Fitting a minibinder to a GmrSD domain protein

This site asks a binder to cover exposed tryptophan and proline rings while satisfying the aspartates and backbone groups between them. Burying rings is usually favorable, but polar groups stripped of water need new partners. The target is a GmrSD restriction endonuclease C-terminal domain-containing protein. All structures and binding effects here are computed predictions, and none has been measured.

Target sequence: MKFTVFAASLLSACAVTAAPAPKPDPVAEPAPLPSPSGIPTAAAAKTQLAALTVKASASGDDYDRDLFPTWITISGTCDTREFVLKRDATSITVDSSCKATAGKWTSPYDGASWTDASDLDIDHMVPLKNAWISGANEWTTDKRQQYANDIVRPQLWAVTDNVNQSKGDRSPDAWKPPLSSFYCVYARAWIQVKSYWDLSITSAEKTALTSMLATC

Starting binder: QLSEEEKAEIILRAMLARLRELIAAGDKEGAKKEYKAFIHFAYKNPYEGSFELMEQAVAAYTEYRQ

Structure prediction before any mutation:
């Protein structure tokens, strides 16, 4: 899908015809959607991708999602899920337990908007099983917990529940988000998570990430 | 005989048409259900053109807004 927004740059530039000195018209640019912090530029992501270790995945036979404890208390009564729901909402009401009782979210994976938190999953963009077979099988449980609750890197995303379910634990060579205009950000975030956590990628994964970065 | 890809395309086009009809009717719950069903079916039955149809479903539902 092509979400080309030609904000004001085309012809809100009243400067072509405007008498001098009046206040310029405000540029009508949409507010950016909430997103995780730490998404690198395309150039930085390309450099990071080239530095990632490329190797075959470990066996996943001993993987168990309970090896990655979730969701932990982040702040007050808010666990990781509720923290991300608040971060990614364009509007939100929470109760005294930090549970979202009303809100508005726009899923970056498909662009769909929801007002009921039950329509959102909190996706580990680099899934827990992918991390396990990419090096996290050698970590302590404490380090795996930090990974699973990482709100600082672009790992945790509020997204449409059945889109997340269709993704499962697949890497970019086996699954891409429905919104093709998100490929650039998806790849940059995936690469940042792999780079920060020192996780390996497969050669197929590298090829897919390279292709997705080309859309930037 | 229709290939699996041709069968999937026929179904996705019918689902997309129904999604647009539900949106036009203002049927919020029907449109939600049809959109989610579209996405599920498209990922379970991938073929060369399915992403183009998925982009159309995403565009239709994104513009619908609640």
């Amino acid at each position: 899908m092509k979400f080309t927004v030609f904000a004001a740059s085309l012809l809100s530039a009243c400067a072509v015809t405007a008498a001098p000195a009046p206040k310029p018209d405000p540029v009508a640019e949409p507010a950016p959607l909430p997103s995780p912090s730490g998404i690198p530029t395309a150039a930085a992501a390309k450099t990071q991708l080239a530095a990632l270790t490329v190797k075959a995945s470990a066996s996943g036979d001993d993987y168990d999602r309970d090896l990655f404890p979730t969701w932990i208390t982040i702040s007050g009564t808010c666990d990781t899920r509720e923290f991300v729901l608040k971060r990614d909402a364009t509007s939100i009401t929470v109760d005294s337990s930090c549970k979202a009782t009303a809100g508005k979210w726009t899923s970056p994976y498909d662009g769909a908007s929801w007002t009921d938190a039950s329509d959102l999953d909190i996706d580990h963009m680099v899934p827990l099983k992918n991390a396990w077979i990419s090096g996290a099988n050698e970590w302590t449980t404490d380090k795996r917990q930090q990974y699973a609750n990482d709100i600082v890197r672009p790992q945790l995303w509020a997204v449409t529940d059945n889109v997340n379910q269709s993704k499962g634990d697949r890497s970019p060579d086996a699954w891409k988000p429905p919104l093709s205009s998100f490929y650039c950000v998806y790849a940059r975030a995936w690469i940042q998570v792999k780079s920060y956590w020192d996780l390996s990628i497969t050669s197929a994964e590298k090829t897919a990430l390279t292709s997705m970065l080309a859309t930037c | 005989q229709l290939s699996e890809e041709e069968k999937a395309e026929i179904i996705l086009r019918a689902m997309l048409a129904r999604l647009r009809e539900l949106i036009a009717a203002g049927d919020k719950e029907g449109a939600k259900k049809e959109y989610k069903a579209f996405i599920h079916f498209a990922y379970k039955n991938p073929y060369e053109g399915s992403f183009e149809l998925m982009e159309q479903a995403v565009a239709a539902y994104t513009e619908y807004r609640q």

The binder has 66 residues, so any higher number belongs to the target. On the binder's second helix, Lys32 and Lys36 meet target aspartates, while Tyr35, Ile39 and Tyr43 supply packing. Its third helix reaches from target Pro178 to Trp114. Each variant is compared with the parent sequence, meaning the best design so far.

Phe51Gln + Val58Ile changes two residues on the third helix. Phe51 only grazes the target around Pro178, and Val58 rests against Asp110. The pair is predicted to be neutral, so the parent stays. Gln51 hydrogen bonds to the Pro178 backbone, Ile58 extends to Pro178 and Leu179, and Glu55 gains a bond to the Ser180 backbone. Lost packing at binder Ile39 and Tyr61 may offset these gains.

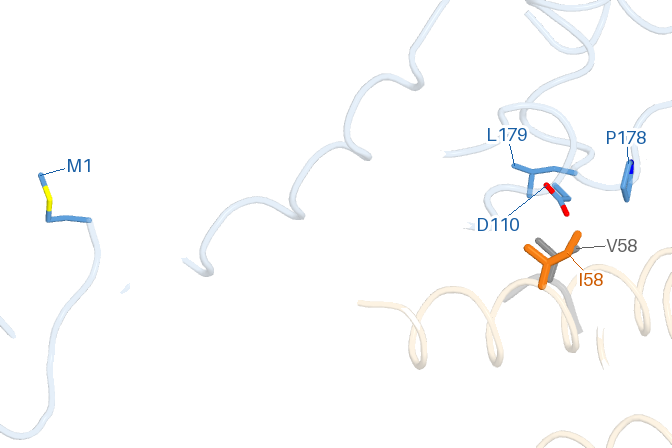
Val58Ile near target Asp110, Pro178 and Leu179, with the old side chain gray, the new one orange and target residues blue. Only one of the repeated predictions is pictured each time, with dashes for its possible hydrogen bonds; the text counts only contacts that most of the models share.

In Glu52Asp + Thr62Tyr, the old glutamate has no lasting target contact, and the threonine skims Asp110, Gly111 and Ala112. This variant is predicted to bind worse. Tyr62 lies against Gly111 and Asp52 stays out of contact, which does not explain the loss. Aspartate's poorer helix propensity might contribute.

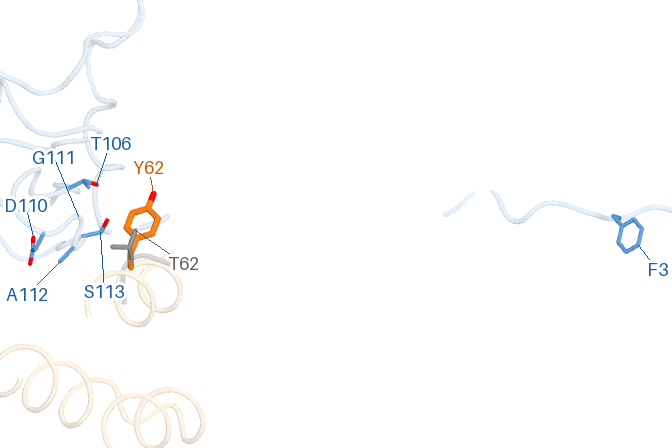
Thr62Tyr beside target Asp110, Gly111 and Ala112.

Tyr43Arg + Val58Ala shortens the valine at Asp110 and replaces a tyrosine that nestles against Ser166, Trp175 and Pro178 while hydrogen bonding to the Lys176 backbone. The swaps are predicted to impair binding severely. No reliable bound arrangement emerges, so new contacts cannot be read. A flexible, charged arginine is plausibly a poor substitute for a ring among rings, though the alanine may share the blame.

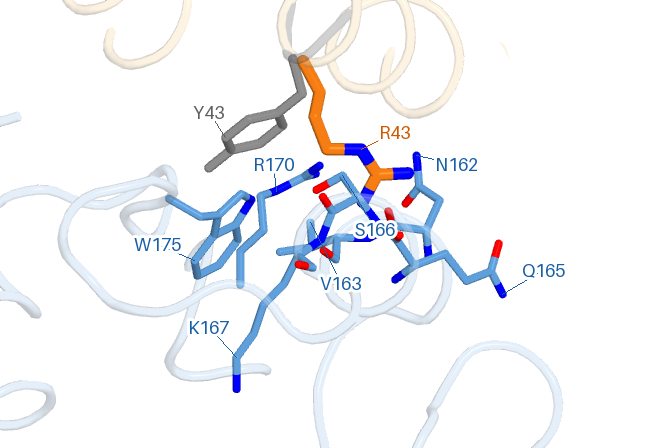
Tyr43Arg with target Ser166, Lys167, Arg170 and Trp175.

Tyr43Ser + Glu55His + Val58Lys alters the same two positions plus Glu55, which hydrogen bonds to Ser180. It is predicted to bind far worse, and its placement on the target is uncertain. Serine is probably too short to fill the tyrosine's space, but three simultaneous swaps leave the cause open.

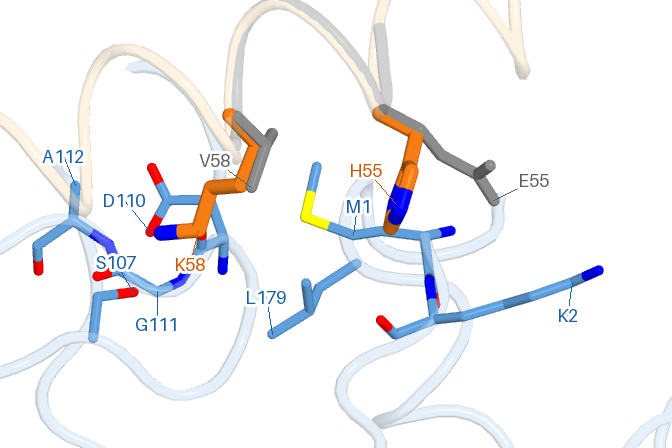
Val58Lys and Glu55His near target Asp110, Gly111 and Leu179.

Phe51Gln + Thr62Arg replaces two light contacts, one around Pro178 and one around Gly111. Predicted binding is essentially unchanged, and the parent is retained. Gln51 again finds the Pro178 backbone, and Arg62 leans on Gly111. An exposed hydrogen bond may earn little because it replaces one with water.

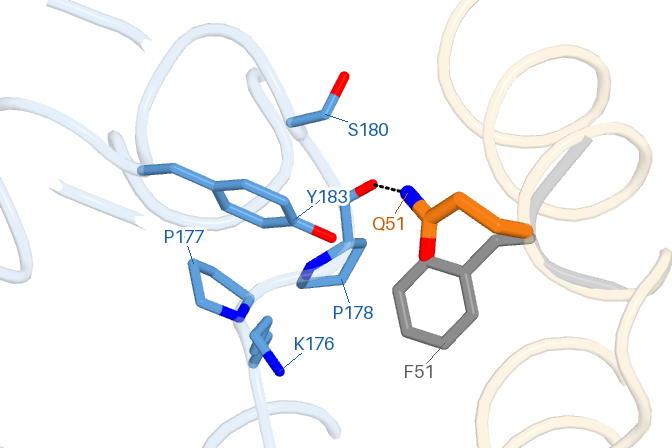
Phe51Gln beside target Pro177, Pro178 and Tyr183.

Glu55Tyr + Ala59Phe puts aromatic rings in place of the Ser180 partner and an alanine with no steady target contact. The combination is predicted to be strongly deleterious, with no dependable model of the complex. Two large rings one helical turn apart may crowd the third helix's approach to the target.

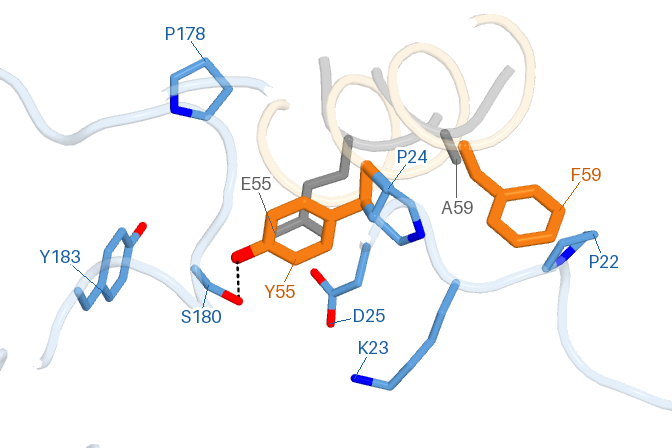
Glu55Tyr and Ala59Phe with target Pro178, Ser180 and Tyr183.

With Glu55Thr + Val58Tyr, the contacts at stake are the bond to Ser180 and the packing against Asp110. Much worse binding is predicted, and the binder has no clear position. Tyrosine may be too large for the valine's space, although the swaps are not tested separately.

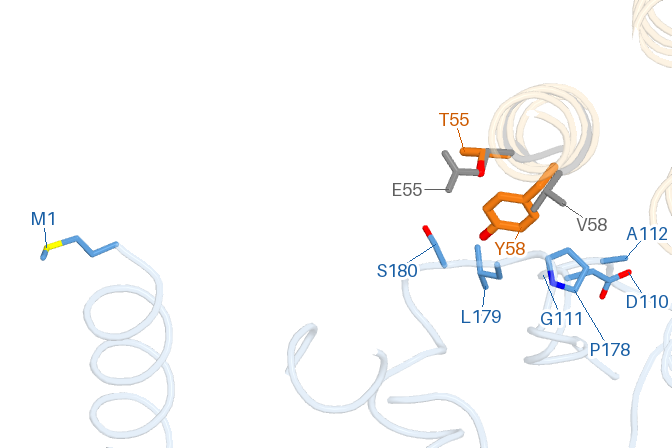
Val58Tyr and Glu55Thr near target Asp110, Pro178, Leu179 and Ser180.

Lys36Ile + Phe51Tyr + Val58Trp involves both contacting helices. Besides changing the residues by Pro178 and Asp110, it replaces a lysine that forms salt bridges with Asp119 and Asp161 and lies against Trp114 and Asn162. This variant is predicted to bind far worse, and its contacts cannot be trusted. Isoleucine cannot pair with the aspartates and tryptophan adds considerable bulk, so either could be responsible.

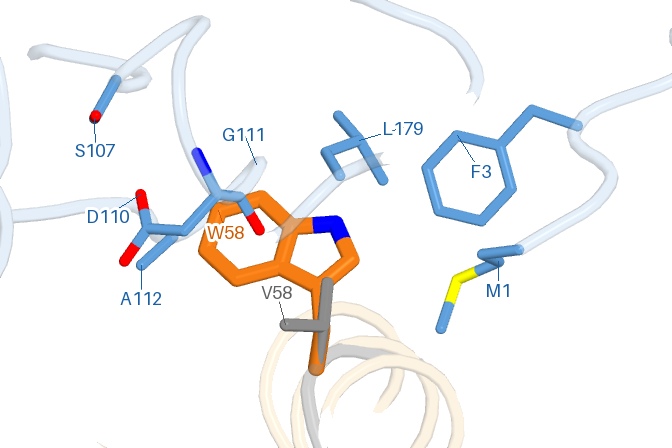
Val58Trp among target Asp110, Gly111, Ala112 and Leu179.

Glu55Gln + Arg65Gln removes two charges from the third helix: the glutamate bonded to Ser180 and an arginine close to the similarly charged Lys104. The pair is predicted to improve binding greatly and becomes the parent sequence. Gln55 hydrogen bonds to the Pro178 backbone, while Gln65 packs against Ser113 and bonds to its backbone. Binder Phe51 gains contact with Tyr183, and Tyr35 loses its packing with Trp114. Relief of repulsion and the new backbone bonds are likely reasons, but neither swap can be credited alone.

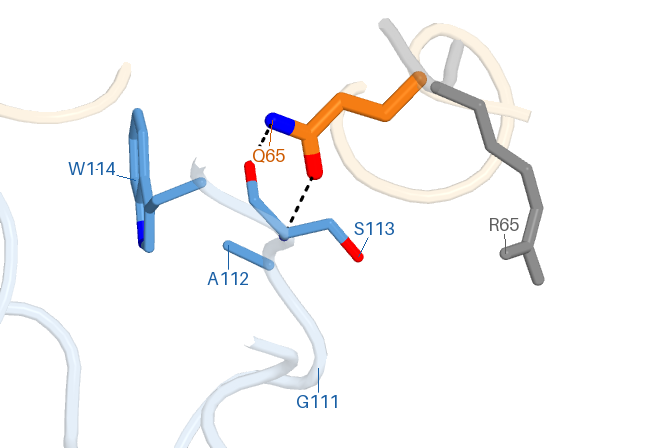
Arg65Gln beside target Ala112, Ser113 and Trp114.

On this parent, Lys36Arg + Met54Phe + Tyr61Asn changes the lysine between the aspartates, the methionine on Pro178 and the tyrosine on Trp114. The set is predicted to be highly deleterious, leaving no credible docking. Arginine keeps the charge, so its different shape or the altered packing at the other two positions may be the trouble.

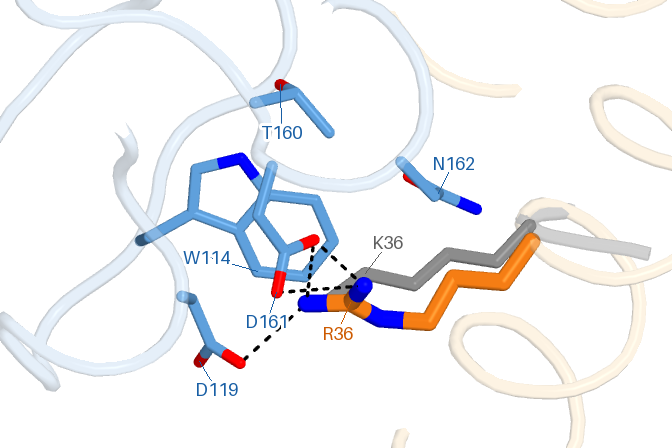
Lys36Arg with target Trp114, Asp119, Asp161 and Asn162.

Tyr43Met + Val58His + Gln65Tyr replaces the ring by Trp175, a valine now only brushing the target, and the glutamine at Ser113. Predicted binding falls sharply, and the bound geometry is unresolved. Methionine is hydrophobic but lacks tyrosine's flat face and hydroxyl, which is one possible cause among the three swaps.

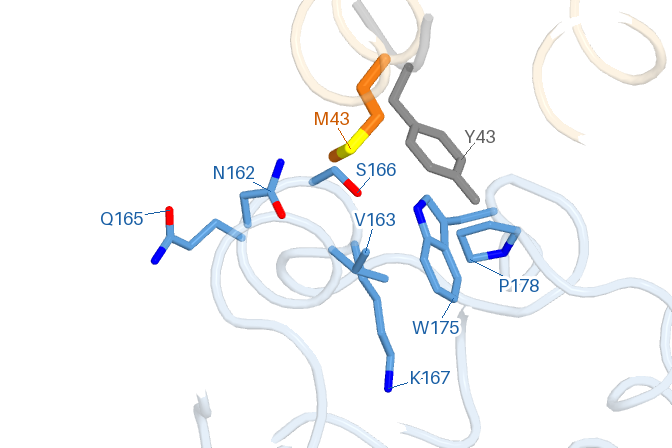
Tyr43Met near target Ser166, Trp175 and Pro178.

Tyr43Trp + Gln65Thr enlarges the ring by Trp175 and Pro178 and shortens the Ser113 partner. It is predicted to bind far worse, with no convincing complex. Tryptophan may not reproduce the tyrosine's fit, and threonine may fall short of the Ser113 backbone.

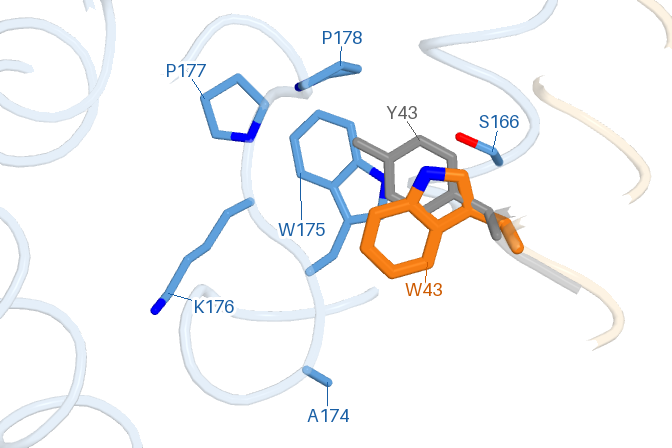
Tyr43Trp beside target Trp175, Lys176 and Pro178.

In Ile10Leu + Phe51Gln + Ala59Glu, only Phe51 starts with steady target contacts, against Pro178 and Tyr183; Ile10 sits on the first helix. The variant is predicted to be neutral and is not carried forward. Gln51 bonds to Tyr183 and the Pro178 backbone, and Val58 regains Asp110. However, Gln55 loses its own bond to Pro178, suggesting an even trade.

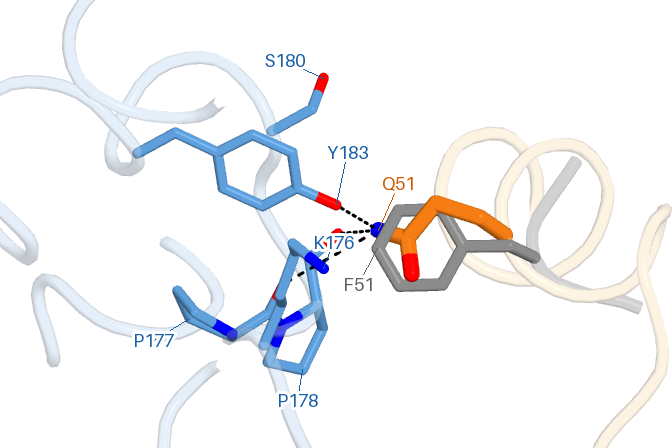
Phe51Gln with target Pro178, Ser180 and Tyr183.

Phe38Ile + His40Leu + Gln55Thr changes the glutamine bonded to Pro178 and two residues of the second helix, where Phe38 has no steady target contact and His40 just reaches Asn162. It is predicted to bind better, and all three swaps enter the parent sequence. Leu40 packs against Asn162, Gln165 and Ser166, whereas Thr55 only grazes Pro178 and Phe51 loses Tyr183. Even polar residues offer carbon surfaces that leucine can cover, which may help, but the gain could also come from removing histidine or from the other swaps.

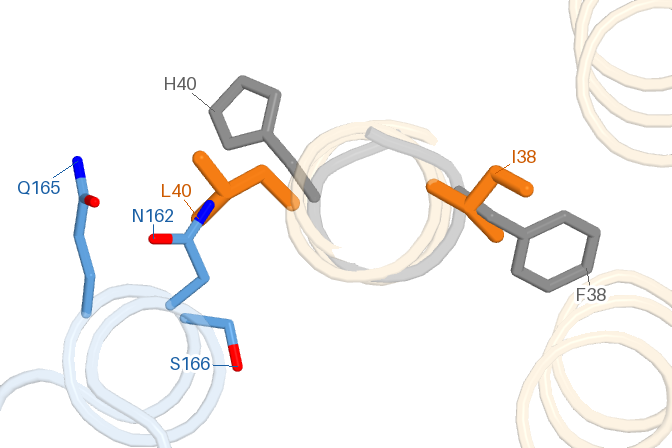
His40Leu and Phe38Ile with target Asn162, Gln165 and Ser166.

Pro46Phe + Phe51Gln + Thr62Gln replaces a binder loop proline without target contacts, the ring on Pro178, and a threonine now packed against Gly111 and Ala112. These swaps are predicted to impair binding. Gln62 touches Gly111 and bonds to its backbone, but Gln51 scarcely reaches Pro178 and Phe46 makes no lasting contact. Reduced packing or a less rigid loop could outweigh the new bond.

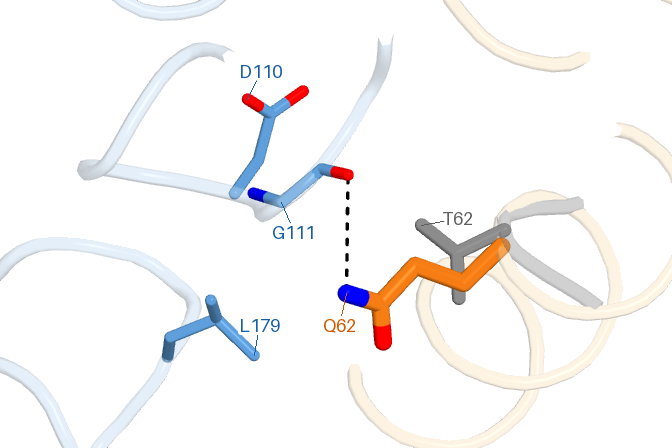
Thr62Gln near target Asp110, Gly111 and Leu179.

Tyr35Phe + Ile39Lys + Leu40His runs along the second helix. In the parent, Tyr35 bonds to Asp110 and touches Trp114, Ile39 covers Val163, and Leu40 meets the helix bearing Asn162. The variant is predicted to be severely deleterious, with no well-defined binding mode. Losing the hydroxyl and putting a charge against a valine are both plausible costs, and the returning histidine may add another.

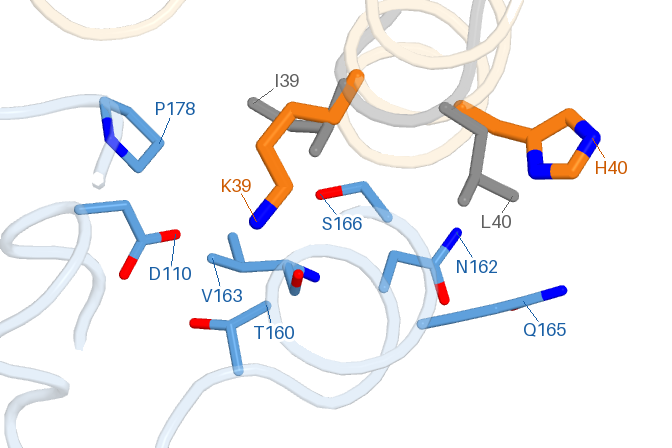
Ile39Lys and Leu40His beside target Asn162, Val163, Gln165 and Ser166.

Ala8Val + Leu40Lys + Thr62Tyr changes a noncontacting alanine on the first helix, the leucine on Asn162, Gln165 and Ser166, and the threonine on Gly111 and Ala112. Binding is predicted to stay about the same, so the parent stands. Lys40 and Tyr62 make only glancing contacts, and Phe51 leaves Pro178, while Tyr61 gains Ala112. The contacts do not readily explain this tolerance, which suggests that Leu40's packing is not essential.

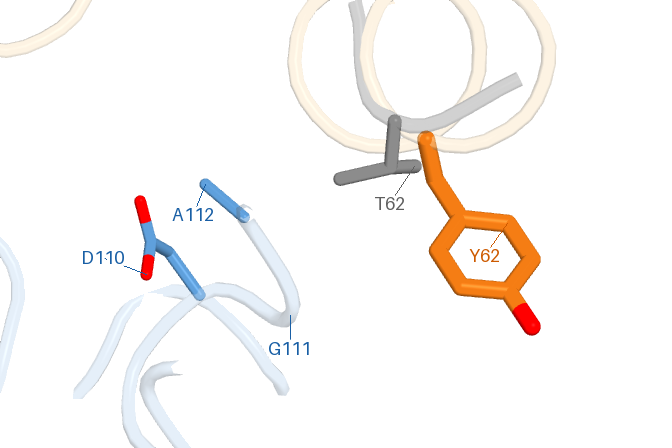
Thr62Tyr with target Asp110, Gly111 and Ala112.

The best design overall carries Phe38Ile + His40Leu + Glu55Thr + Arg65Gln. It is predicted to bind far better than the start, with a confidently modelled interface.

Final binder: QLSEEEKAEIILRAMLARLRELIAAGDKEGAKKEYKAIILFAYKNPYEGSFELMTQAVAAYTEYQQ

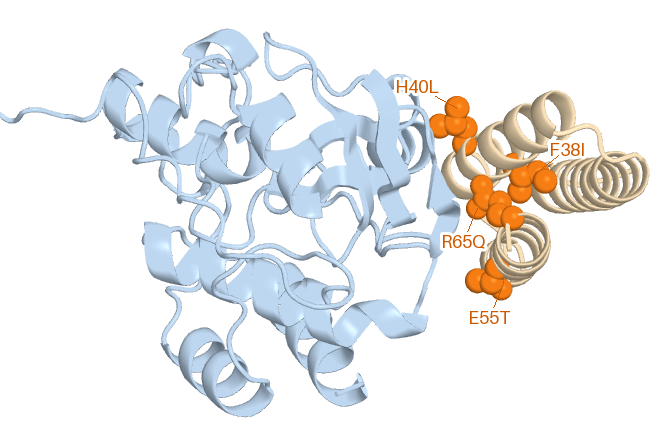
The final complex, with the target pale blue, the binder pale orange and side chains that differ from the start as orange spheres.

The predictions favor a binder with lysines at 32 and 36 facing the target's aspartates, Tyr35 bonded to Asp110, and Tyr61 helping these three to cover Trp114. They also favor hydrophobic Ile39 on Val163, Met54 on Pro178, and tyrosine at 43 beside Trp175. Every variant replacing that tyrosine is predicted to bind far worse, although, as everywhere here, other swaps come along with it.

Around that core, the favored designs have uncharged polar residues on the third helix: glutamine at 65 to reach the Ser113 backbone, and glutamine or threonine at 55. Leucine suits position 40, though positions 40, 51 and 62 all accept alternatives in some combinations. The predictions argue against a positive charge near Lys104 or Val163, against disturbing the Lys36 salt bridges, and against bulky rings at binder positions 55, 58 and 59, with valine or isoleucine the safest choice at 58.